# Editing a minibinder against an Abi-like protein

The target is an Abi-like protein from Actinomycetes, possibly a single domain of it. Its binding site is mostly helical and rich in arginine, with polar and a few nonpolar side chains in between.

Target sequence: MMLGEAPTRAPADKVARSQGRLKAEPRSCDRPSEEDYRDGSGVFQTTLGEGEGMVKSVSSSFCSRHFSPARLEHYLAECGGDLSAAMRLYEWNAELSAAFWESLSFLEVALRNAIDREMTSIHARKSRSGHWIFDDALELGRDAGGPSRHRQPYLDVSTAIRRDRSNGMPISPGQVISELPFGFWHQMVSKRQSFLWPDLAAAFPNSPRRSQALVHDPVSRLRTFRNRIGHHHRIWSIDSAGRYADLLVVAGFLDVDLRDWVESRSRIPHLIASRP

The starting minibinder has 94 residues: MLIQFEDLNQEAEDFADEALDDGERAAEAGGSDDPFTRSDYTPEEIAAFAAIYEEVVALFLEVDASLDRGEEDPALIARNLARVEELAERLGLR

Computed backbone of the complex, before any changes:
């Protein structure tokens, strides 16, 4: 269960492009067959629409045509070889992933904005011109460690600047920041920024004792989880309730109203409770 | 080709960096079985990821230095893209 269930390295799951669209299509395979019902007088309720085909229950040929065997194998193993149960789990995993993606998107923007505000304030208090993202004082990644240490935030920023130039866009702090990956914002709260942490901790006004570790650790777990979702990896084998708790904890460190707002819109608790 | 290199290089770097951070966090927790603190990766995997991370950064820096000199070198970019494709496959990203 612990490290003995090493991360799945299933190549197909890892190499799925982040198209953002789930190929699993119609919801609910509910009441699949012969819907010869009347509701008040469901005149055409027995007619199979184009989207229903024979039945919402899936056939082997449908699954082999639209899903890779390697990806589906993990679901089948979890469900004792029952294809219908495996497809329900697959659909549930997609729904849960979408719900997390929504909340993670809200959190990422809020996290980015909080760090940017505080780093801008720090930059001004040090009487520096320009914007902190360009790091003229060479302070980002200062505590990365190691004899061949690299400046990870720098690489992300350099990549963003080059992309803007390639697209003919002016180089502005806001555009650069909007293009930085979640990993950049995670690194901003990591030990690689211990030099900045005493001042940067103010971005998390509700964190206990202004502890870097209490902020970093849930952000680190959320980065990994977000990346699994972005690669269309299964998340039903992960402590999703724990990741939801991490999400709310970090949101609360930023702003209690943000946490409450995110929680109020989330389908995650309902989806976790309804795991097939 | 430059955009392809930058995209894949950043993806590989991001994966390896997050996996290394996960391993460091778990090690600082003393190997706890707590799902919030334990690593998803074995120590052997962590070591492999560390080597890949260093190489991915080096490939980026080599291209970056060339571009800073005003020298877009298509052969360098193509070689480094091919290498990062191999590294991404070893990471399971491709």
């Amino acid at each position: 269960m612990m490290l003995g269930e090493a991360p799945t390295r299933a190549p197909a799951d890892k190499v799925a492009r982040s198209q953002g669209r789930l190929k699993a299509e119609p919801r609910s395979c509910d009441r699949p067959s012969e819907e010869d019902y009347r509701d008040g007088s469901g005149v055409f309720q027995t007619t199979l629409g184009e989207g229903e085909g024979m039945v919402k229950s899936v056939s082997s040929s449908f699954c082999s045509r639209h899903f890779s065997p390697a990806r589906l194998e993990h679901y089948l193993a979890e469900c004792g070889g029952d294809l219908s149960a495996a497809m329900r789990l697959y659909e549930w995993n997609a729904e849960l992933s979408a719900a997390f993606w929504e909340s993670l998107s809200f959190l990422e923007v809020a996290l980015r904005n909080a760090i940017d505000r505080e780093m801008t304030s720090i930059h001004a208090r040090k009487s520096r011109s320009g914007h902190w993202i360009f790091d003229d004082a060479l302070e980002l990644g200062r505590d990365a460690g190691g004899p061949s240490r690299h400046r990870q935030p720098y690489l992300d920023v350099s990549t963003a600047i080059r992309r803007d130039r390639s697209n003919g866009m002016p180089i502005s702090p806001g555009q650069v920041i909007s293009e930085l990956p979640f990993g950049f914002w995670h690194q901003m709260v990591s030990k690689r920024q211990s030099f900045l942490w005493p001042d940067l901790a103010a971005a998390f006004p509700n964190s206990p004792r202004r502890s870097q570790a209490l902020v970093h650790d849930p952000v680190s777990r959320l980065r990994t989880f977000r990346n699994r979702i972005g690669h269309h990896h299964r998340i039903w084998s992960i402590d999703s309730a724990g990741r939801y708790a991490d999400l709310l904890v970090v949101a609360g460190f930023l702003d209690v109203d943000l946490r409450d707002w995110v929680e109020s819109r989330s389908r995650i608790p309902h989806l976790i409770a309804s795991r097939p | 080709m430059l955009i392809q290199f930058e995209d894949l290089n950043q993806e590989a770097e991001d994966f390896a960096d997050e996996a290394l951070d996960d391993g460091e966090r778990a090690a600082e927790a003393g190997g706890s079985d707590d799902p919030f603190t334990r690593s998803d990766y074995t120590p052997e995997e962590i070591a492999a990821f560390a080597a890949i991370y260093e190489e991915v950064v080096a490939l980026f820096l080599e291209v970056d230095a060339s571009l800073d000199r005003g020298e877009e070198d298509p052969a360098l970019i193509a070689r480094n893209l091919a290498r990062v494709e191999e590294l991404a496959e070893r990471l399971g990203l491709r």

Every structure and outcome here is computed rather than measured, so treat the effects on binding as plausible estimates. Each trial edits the template, meaning the best design so far.

## Trial 1: Asparagine in place of Tyr41

The binder's Tyr41 sits in a loop and has no lasting contact with the target. With asparagine there, the design ranks far worse, and the start remains the template. The variant cannot be placed reliably on the target, so contacts offer no explanation. Perhaps the aromatic ring supports the binder's own fold.

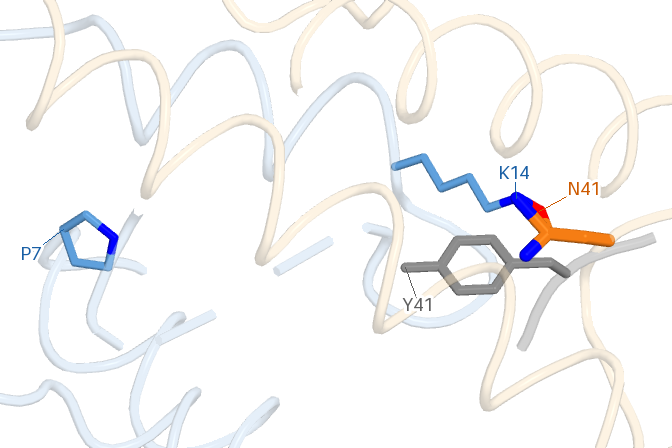
Asparagine (orange) in place of Tyr41 (gray), with the target's Pro7 and Lys14 in blue. Dashes in these pictures mark polar contacts in a single prediction; the text follows the consensus of the predictions, so the two can differ.

## Trial 2: Histidine in place of Asp21

Asp21, on the binder's first helix, hydrogen-bonds to the target's His186, His216 and Ser220. Histidine ranks about the same and is not kept. The binder shifts, and the ring rests against target His186 and Arg192, possibly making up for the lost hydrogen bonds.

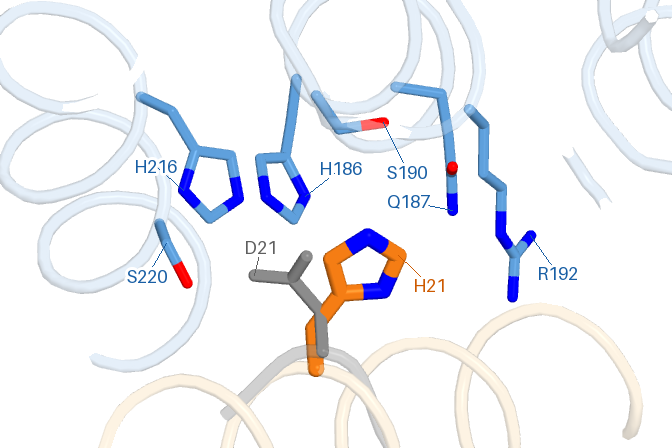
Histidine in place of Asp21, with target His186, Arg192, His216 and Ser220.

## Trial 3: Arginine in place of Glu13

On the same helix, Glu13 hydrogen-bonds to target Gln152 and lies near Asp156, another negative charge. The arginine variant is expected to be a far stronger binder and becomes the template.

In an adjusted pose, Arg13 forms a salt bridge with target Asp156 and hydrogen-bonds to Thr159 and the backbone of Leu155. Relief of charge repulsion is a likely reason for the gain, though the new bonds may contribute.

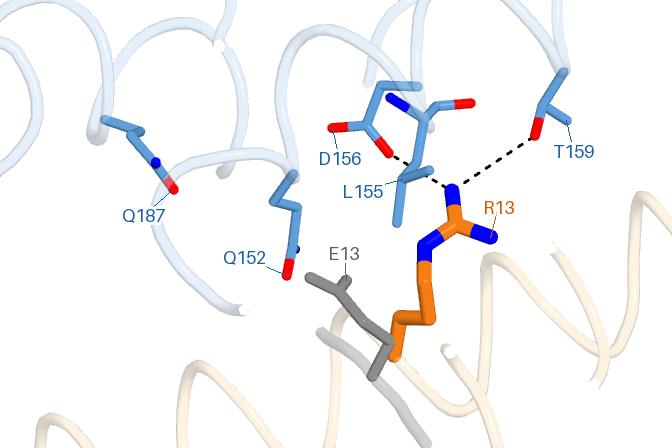
Arginine in place of Glu13, with target Gln152, Leu155, Asp156 and Thr159.

## Trial 4: Threonine in place of Asp64, proline in place of Arg94

Asp64, on the binder's second helix, pairs with target Arg162 and hydrogen-bonds to Tyr154, while the binder's terminal Arg94 has no regular partner. Together the edits rank worse and are dropped.

Thr64 loses touch with the target, Pro94 meets target His231, and the binder's Arg13 gives up its hydrogen bonds as the pose moves. Either edit could be responsible.

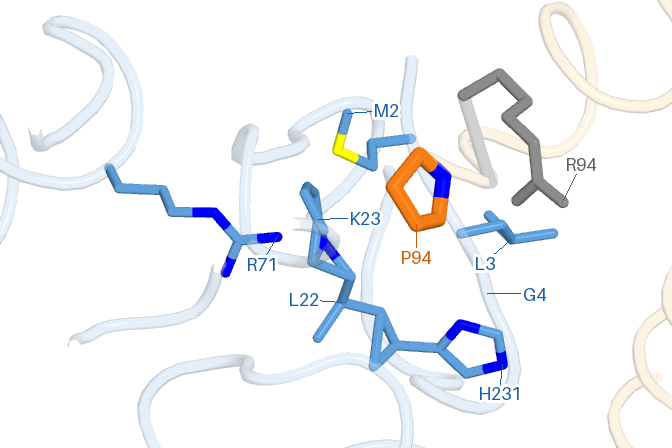
Proline in place of Arg94, with the old binder overlaid on the new pose and target residues including His231.

## Trial 5: Tryptophan in place of Asp17

Asp17, on the first helix, makes salt bridges with the target's Arg149, Arg192 and Arg223. Tryptophan ranks far worse, so aspartate stays.

The large ring touches a broad patch of target, including Gln152, His186 and Gln187, but the binder moves and its Asp14 loses a salt bridge to target Arg223. The ring is probably too bulky for this polar spot.

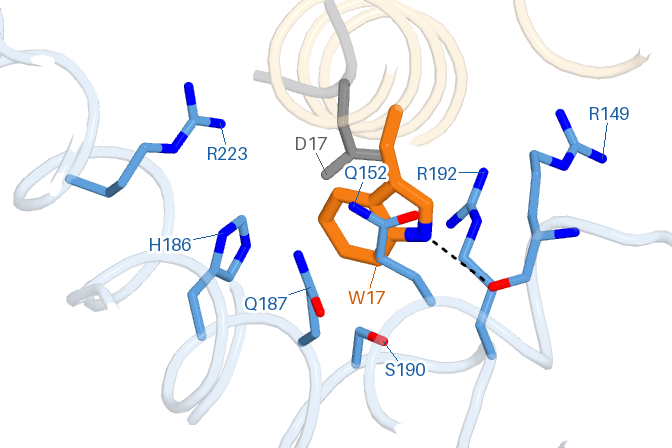
Tryptophan in place of Asp17, with target Arg149, His186, Arg192 and Arg223.

## Trial 6: Arginine in place of Glu11, methionine in place of Leu61

Glu11, on the first helix, has no consistent target contact, and Leu61, on the second, leans on target Arg151. The ranking is essentially unchanged, and neither edit is kept. Arg11 finds no stable partner and Met61 preserves the contact with Arg151, which suggests that both positions have some latitude.

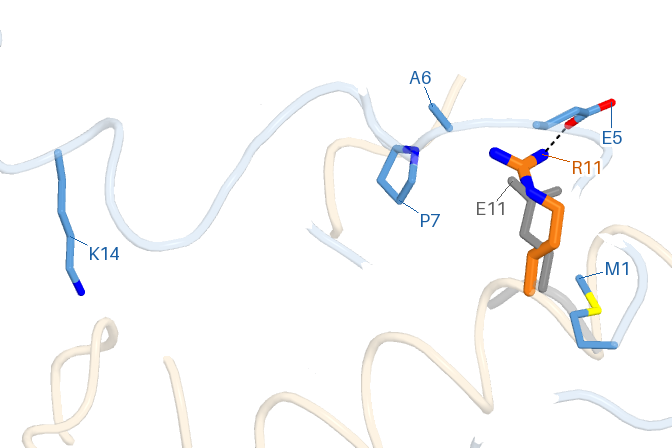
Arginine in place of Glu11, with target Met1, Glu5, Pro7 and Lys14.

## Trial 7: Leucine in place of Ile3, tryptophan in place of Asp17

Near the start of the first helix, Ile3 touches target Ser166, while the binder's Asp17 faces its cluster of target arginines. This combination is expected to be a far weaker binder and is discarded.

Leu3 only grazes target Arg163, and Trp17 lies against Gln152, Gln187 and Arg192. Since tryptophan alone brings a large drop, it is the likely cause, leaving leucine's effect unclear.

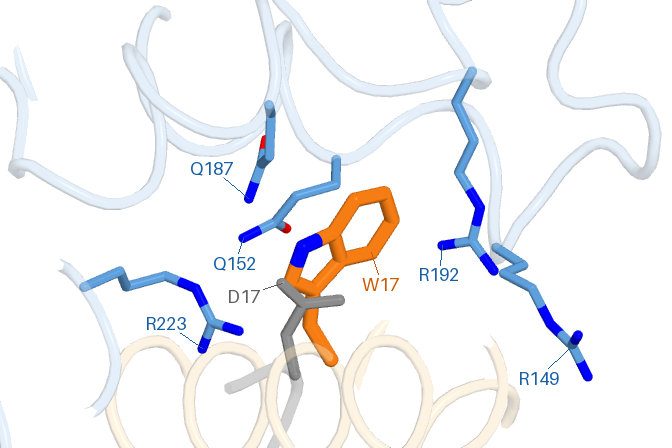
Tryptophan in place of Asp17, with target Gln152, Gln187 and Arg192.

## Trial 8: Arginine in place of both Gln10 and Asp14

On the first helix, Gln10 hydrogen-bonds to target Asp156 and Arg163, and Asp14 pairs with target Arg223. The double edit ranks worse, leaving the template as it is.

Arg14 gains a salt bridge to target Asp156, but it also sits near Arg223, just as the binder's Arg10 sits near target Arg163. Repulsion between positive charges plausibly outweighs the new pairing, although the edits cannot be judged separately.

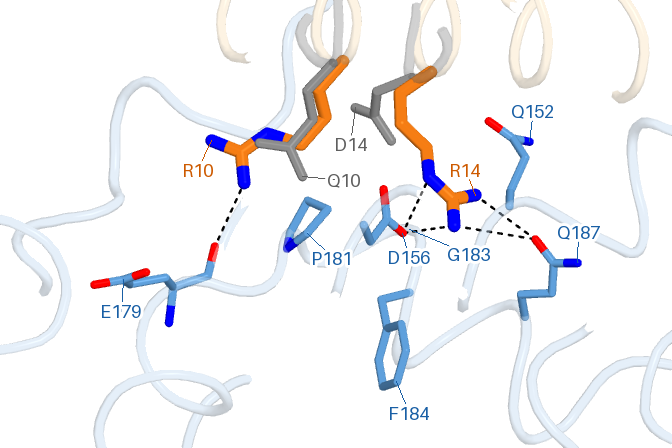
Arginine in place of Gln10 and Asp14, with target Gln152, Asp156, Glu179 and Pro181.

## Trial 9: Threonine in place of Arg25, leucine in place of Phe60

The first helix's Arg25 hydrogen-bonds to target Ser220 and Thr224, and the second helix's Phe60 covers target Leu155 and Ser158. A weaker binder is expected from these edits, and both are set aside.

Thr25 makes no lasting contact, and Leu60 keeps only Leu155. The smaller side chains probably lack the necessary reach at one or both positions.

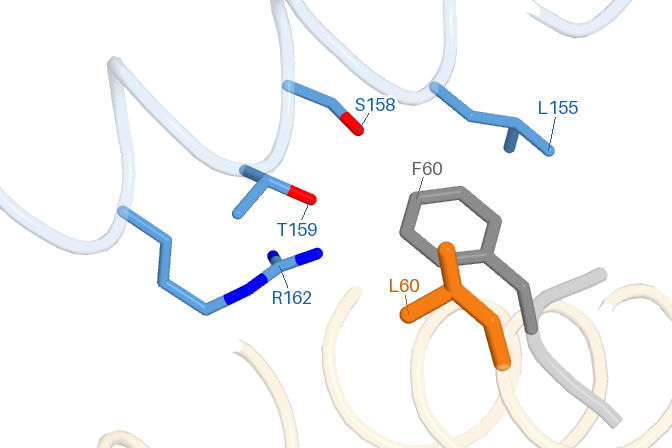
Leucine in place of Phe60, with target Leu155, Ser158, Thr159 and Arg162.

## Trial 10: Valine in place of Arg90

Arg90, on the binder's third helix, has no settled contact with the target. Valine ranks roughly level with the template and is not adopted. It meets target Leu22, outside the main site, through packing and a backbone hydrogen bond, apparently to little net effect.

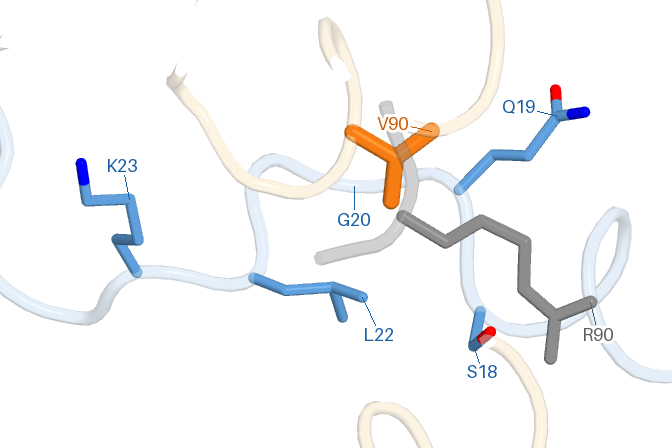
Valine in place of Arg90, with target Gln19, Leu22 and Lys23.

## Trial 11: Leucine in place of Glu6, glutamine in place of Asp22

Both positions lie on the first helix, where Glu6 forms a salt bridge with target Arg162 and Asp22 just brushes target Thr224. This design ranks better, and both edits join Arg13 in the template.

Leu6 nestles against target Thr159, Arg162 and Arg163, while Gln22 settles on Thr224. The binder's loop residue Phe36 also gains contact with target Arg221 and Thr224. Arginine has a hydrocarbon stem that suits nonpolar neighbors, so improved packing may explain the result, but neither edit can take sole credit.

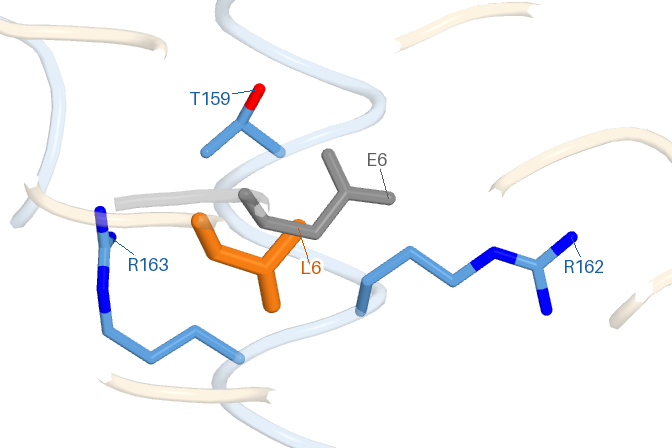
Leucine in place of Glu6, with target Thr159, Arg162 and Arg163.

## Trial 12: Asparagine in place of Asp17

The binder's Asp17 still pairs with target Arg149, Arg192 and Arg223. Its neutral counterpart ranks about the same, and the template keeps aspartate.

Asn17 trades the salt bridges for hydrogen bonds to target Arg149 and Gln187, while the binder's Glu24 picks up Arg192. Set beside tryptophan, this suggests that small size and polarity matter more here than charge.

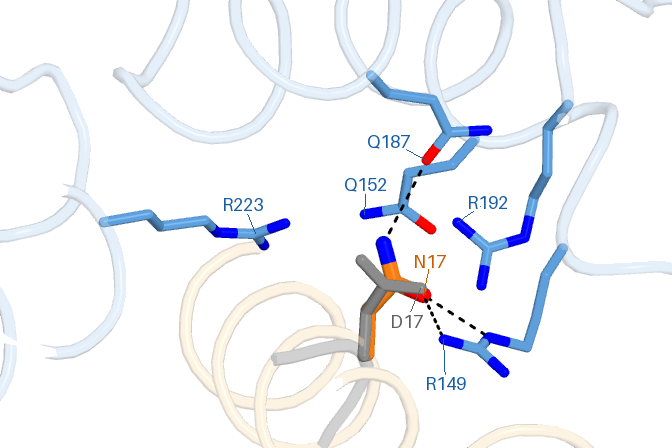
Asparagine in place of Asp17, with target Arg149, Gln187, Arg192 and Arg223.

## Trial 13: Glutamine in place of Arg13

The binder's Arg13 touches target Leu155, pairs with Asp156 and hydrogen-bonds to Thr159. With glutamine the ranking hardly moves, and arginine stays.

Gln13 hydrogen-bonds to target Gln152 instead. Because the salt bridge seems dispensable, the earlier gain at this position probably comes mostly from removing glutamate's negative charge.

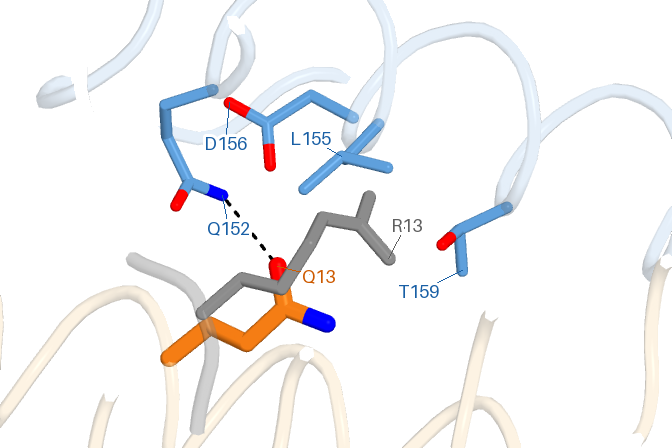
Glutamine in place of Arg13, with target Gln152, Leu155, Asp156 and Thr159.

## Trial 14: Serine in place of Leu6, tryptophan in place of Asp68

Leu6 lies against target Thr159, Arg162 and Arg163, and the second helix's Asp68 pairs with Arg162. Predicted binding is about as strong as before, so neither edit carries forward.

Ser6 hydrogen-bonds to target Arg162, while Trp68 reaches the target's N-terminal residues and hydrogen-bonds to Tyr154. Both edits may be harmless, or one may offset the other.

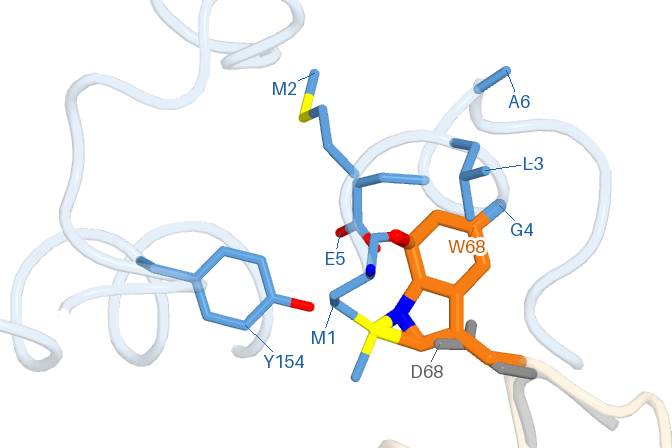
Tryptophan in place of Asp68, with the old binder overlaid on the new pose and target Met1, Met2, Leu3 and Tyr154.

## Trial 15: Lysine in place of Asp64

The binder's Asp64 makes a salt bridge with target Arg162. Reversing its charge leaves the ranking much the same, and the template stands.

Lys64 hydrogen-bonds to target Tyr154 and touches Ser158, which may compensate. Losing this salt bridge is therefore unlikely to be the whole explanation for trial 4.

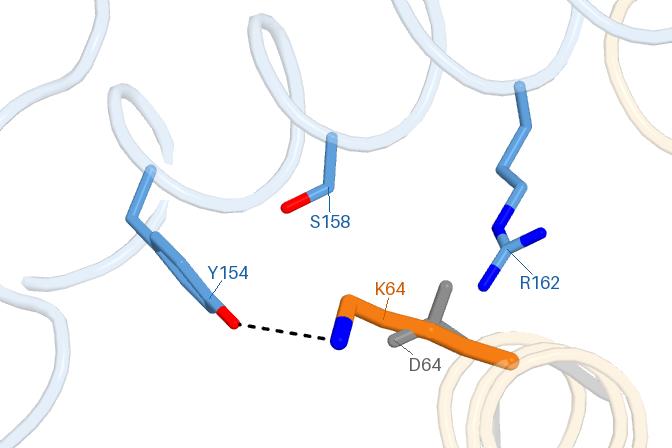
Lysine in place of Asp64, with target Tyr154, Ser158 and Arg162.

## Trial 16: Glutamine in place of Glu54

Glu54, on the second helix, hydrogen-bonds to target Ser148. The glutamine variant ranks on a par with the template and is not retained. Gln54 has no persistent target contact, so that hydrogen bond presumably contributes little.

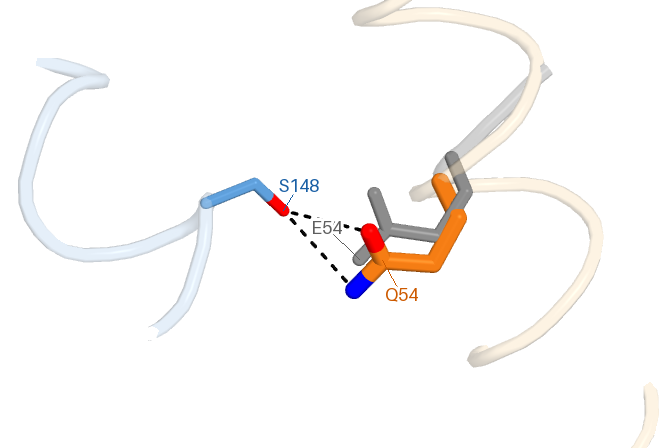
Glutamine in place of Glu54, with target Ser148.

## The final design

The best design is the template from trial 11, which ranks far better than the start and has a confidently predicted interface. It carries leucine in place of Glu6, arginine in place of Glu13 and glutamine in place of Asp22.

Final sequence: MLIQFLDLNQEARDFADEALDQGERAAEAGGSDDPFTRSDYTPEEIAAFAAIYEEVVALFLEVDASLDRGEEDPALIARNLARVEELAERLGLR

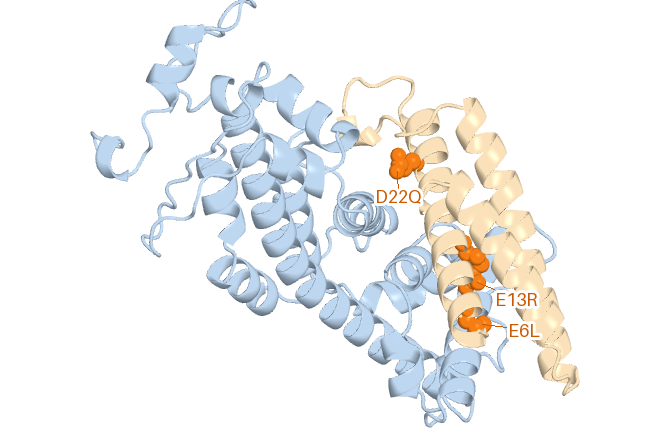
The final complex, with the target pale blue, the binder pale orange and side chains that differ from the start as orange spheres.

## What this target wants from a binder

The predictions favor a first helix that carries most of the interface and matches the target's local charges. The binder's Asp7, Asp14, Asp17, Asp21 and Glu24 meet target arginines, but position 13, beside target Asp156, does best with a positive or neutral polar side chain such as arginine or glutamine. Position 17 suits a compact polar residue, either aspartate or asparagine.

Around these, the predictions favor the binder's Leu6 and Gln22 as a pair, along with keeping the long Arg25 and aromatic Phe60, also tested only together. Tyr41 appears worth preserving despite its lack of target contact, while binder positions 11, 21, 54, 61 and 90 tolerate the edits tried.

The changes to avoid, by these predictions, are a negative charge at binder position 13, a bulky ring at 17, and arginines at both 10 and 14, where they face the target's own positive charges.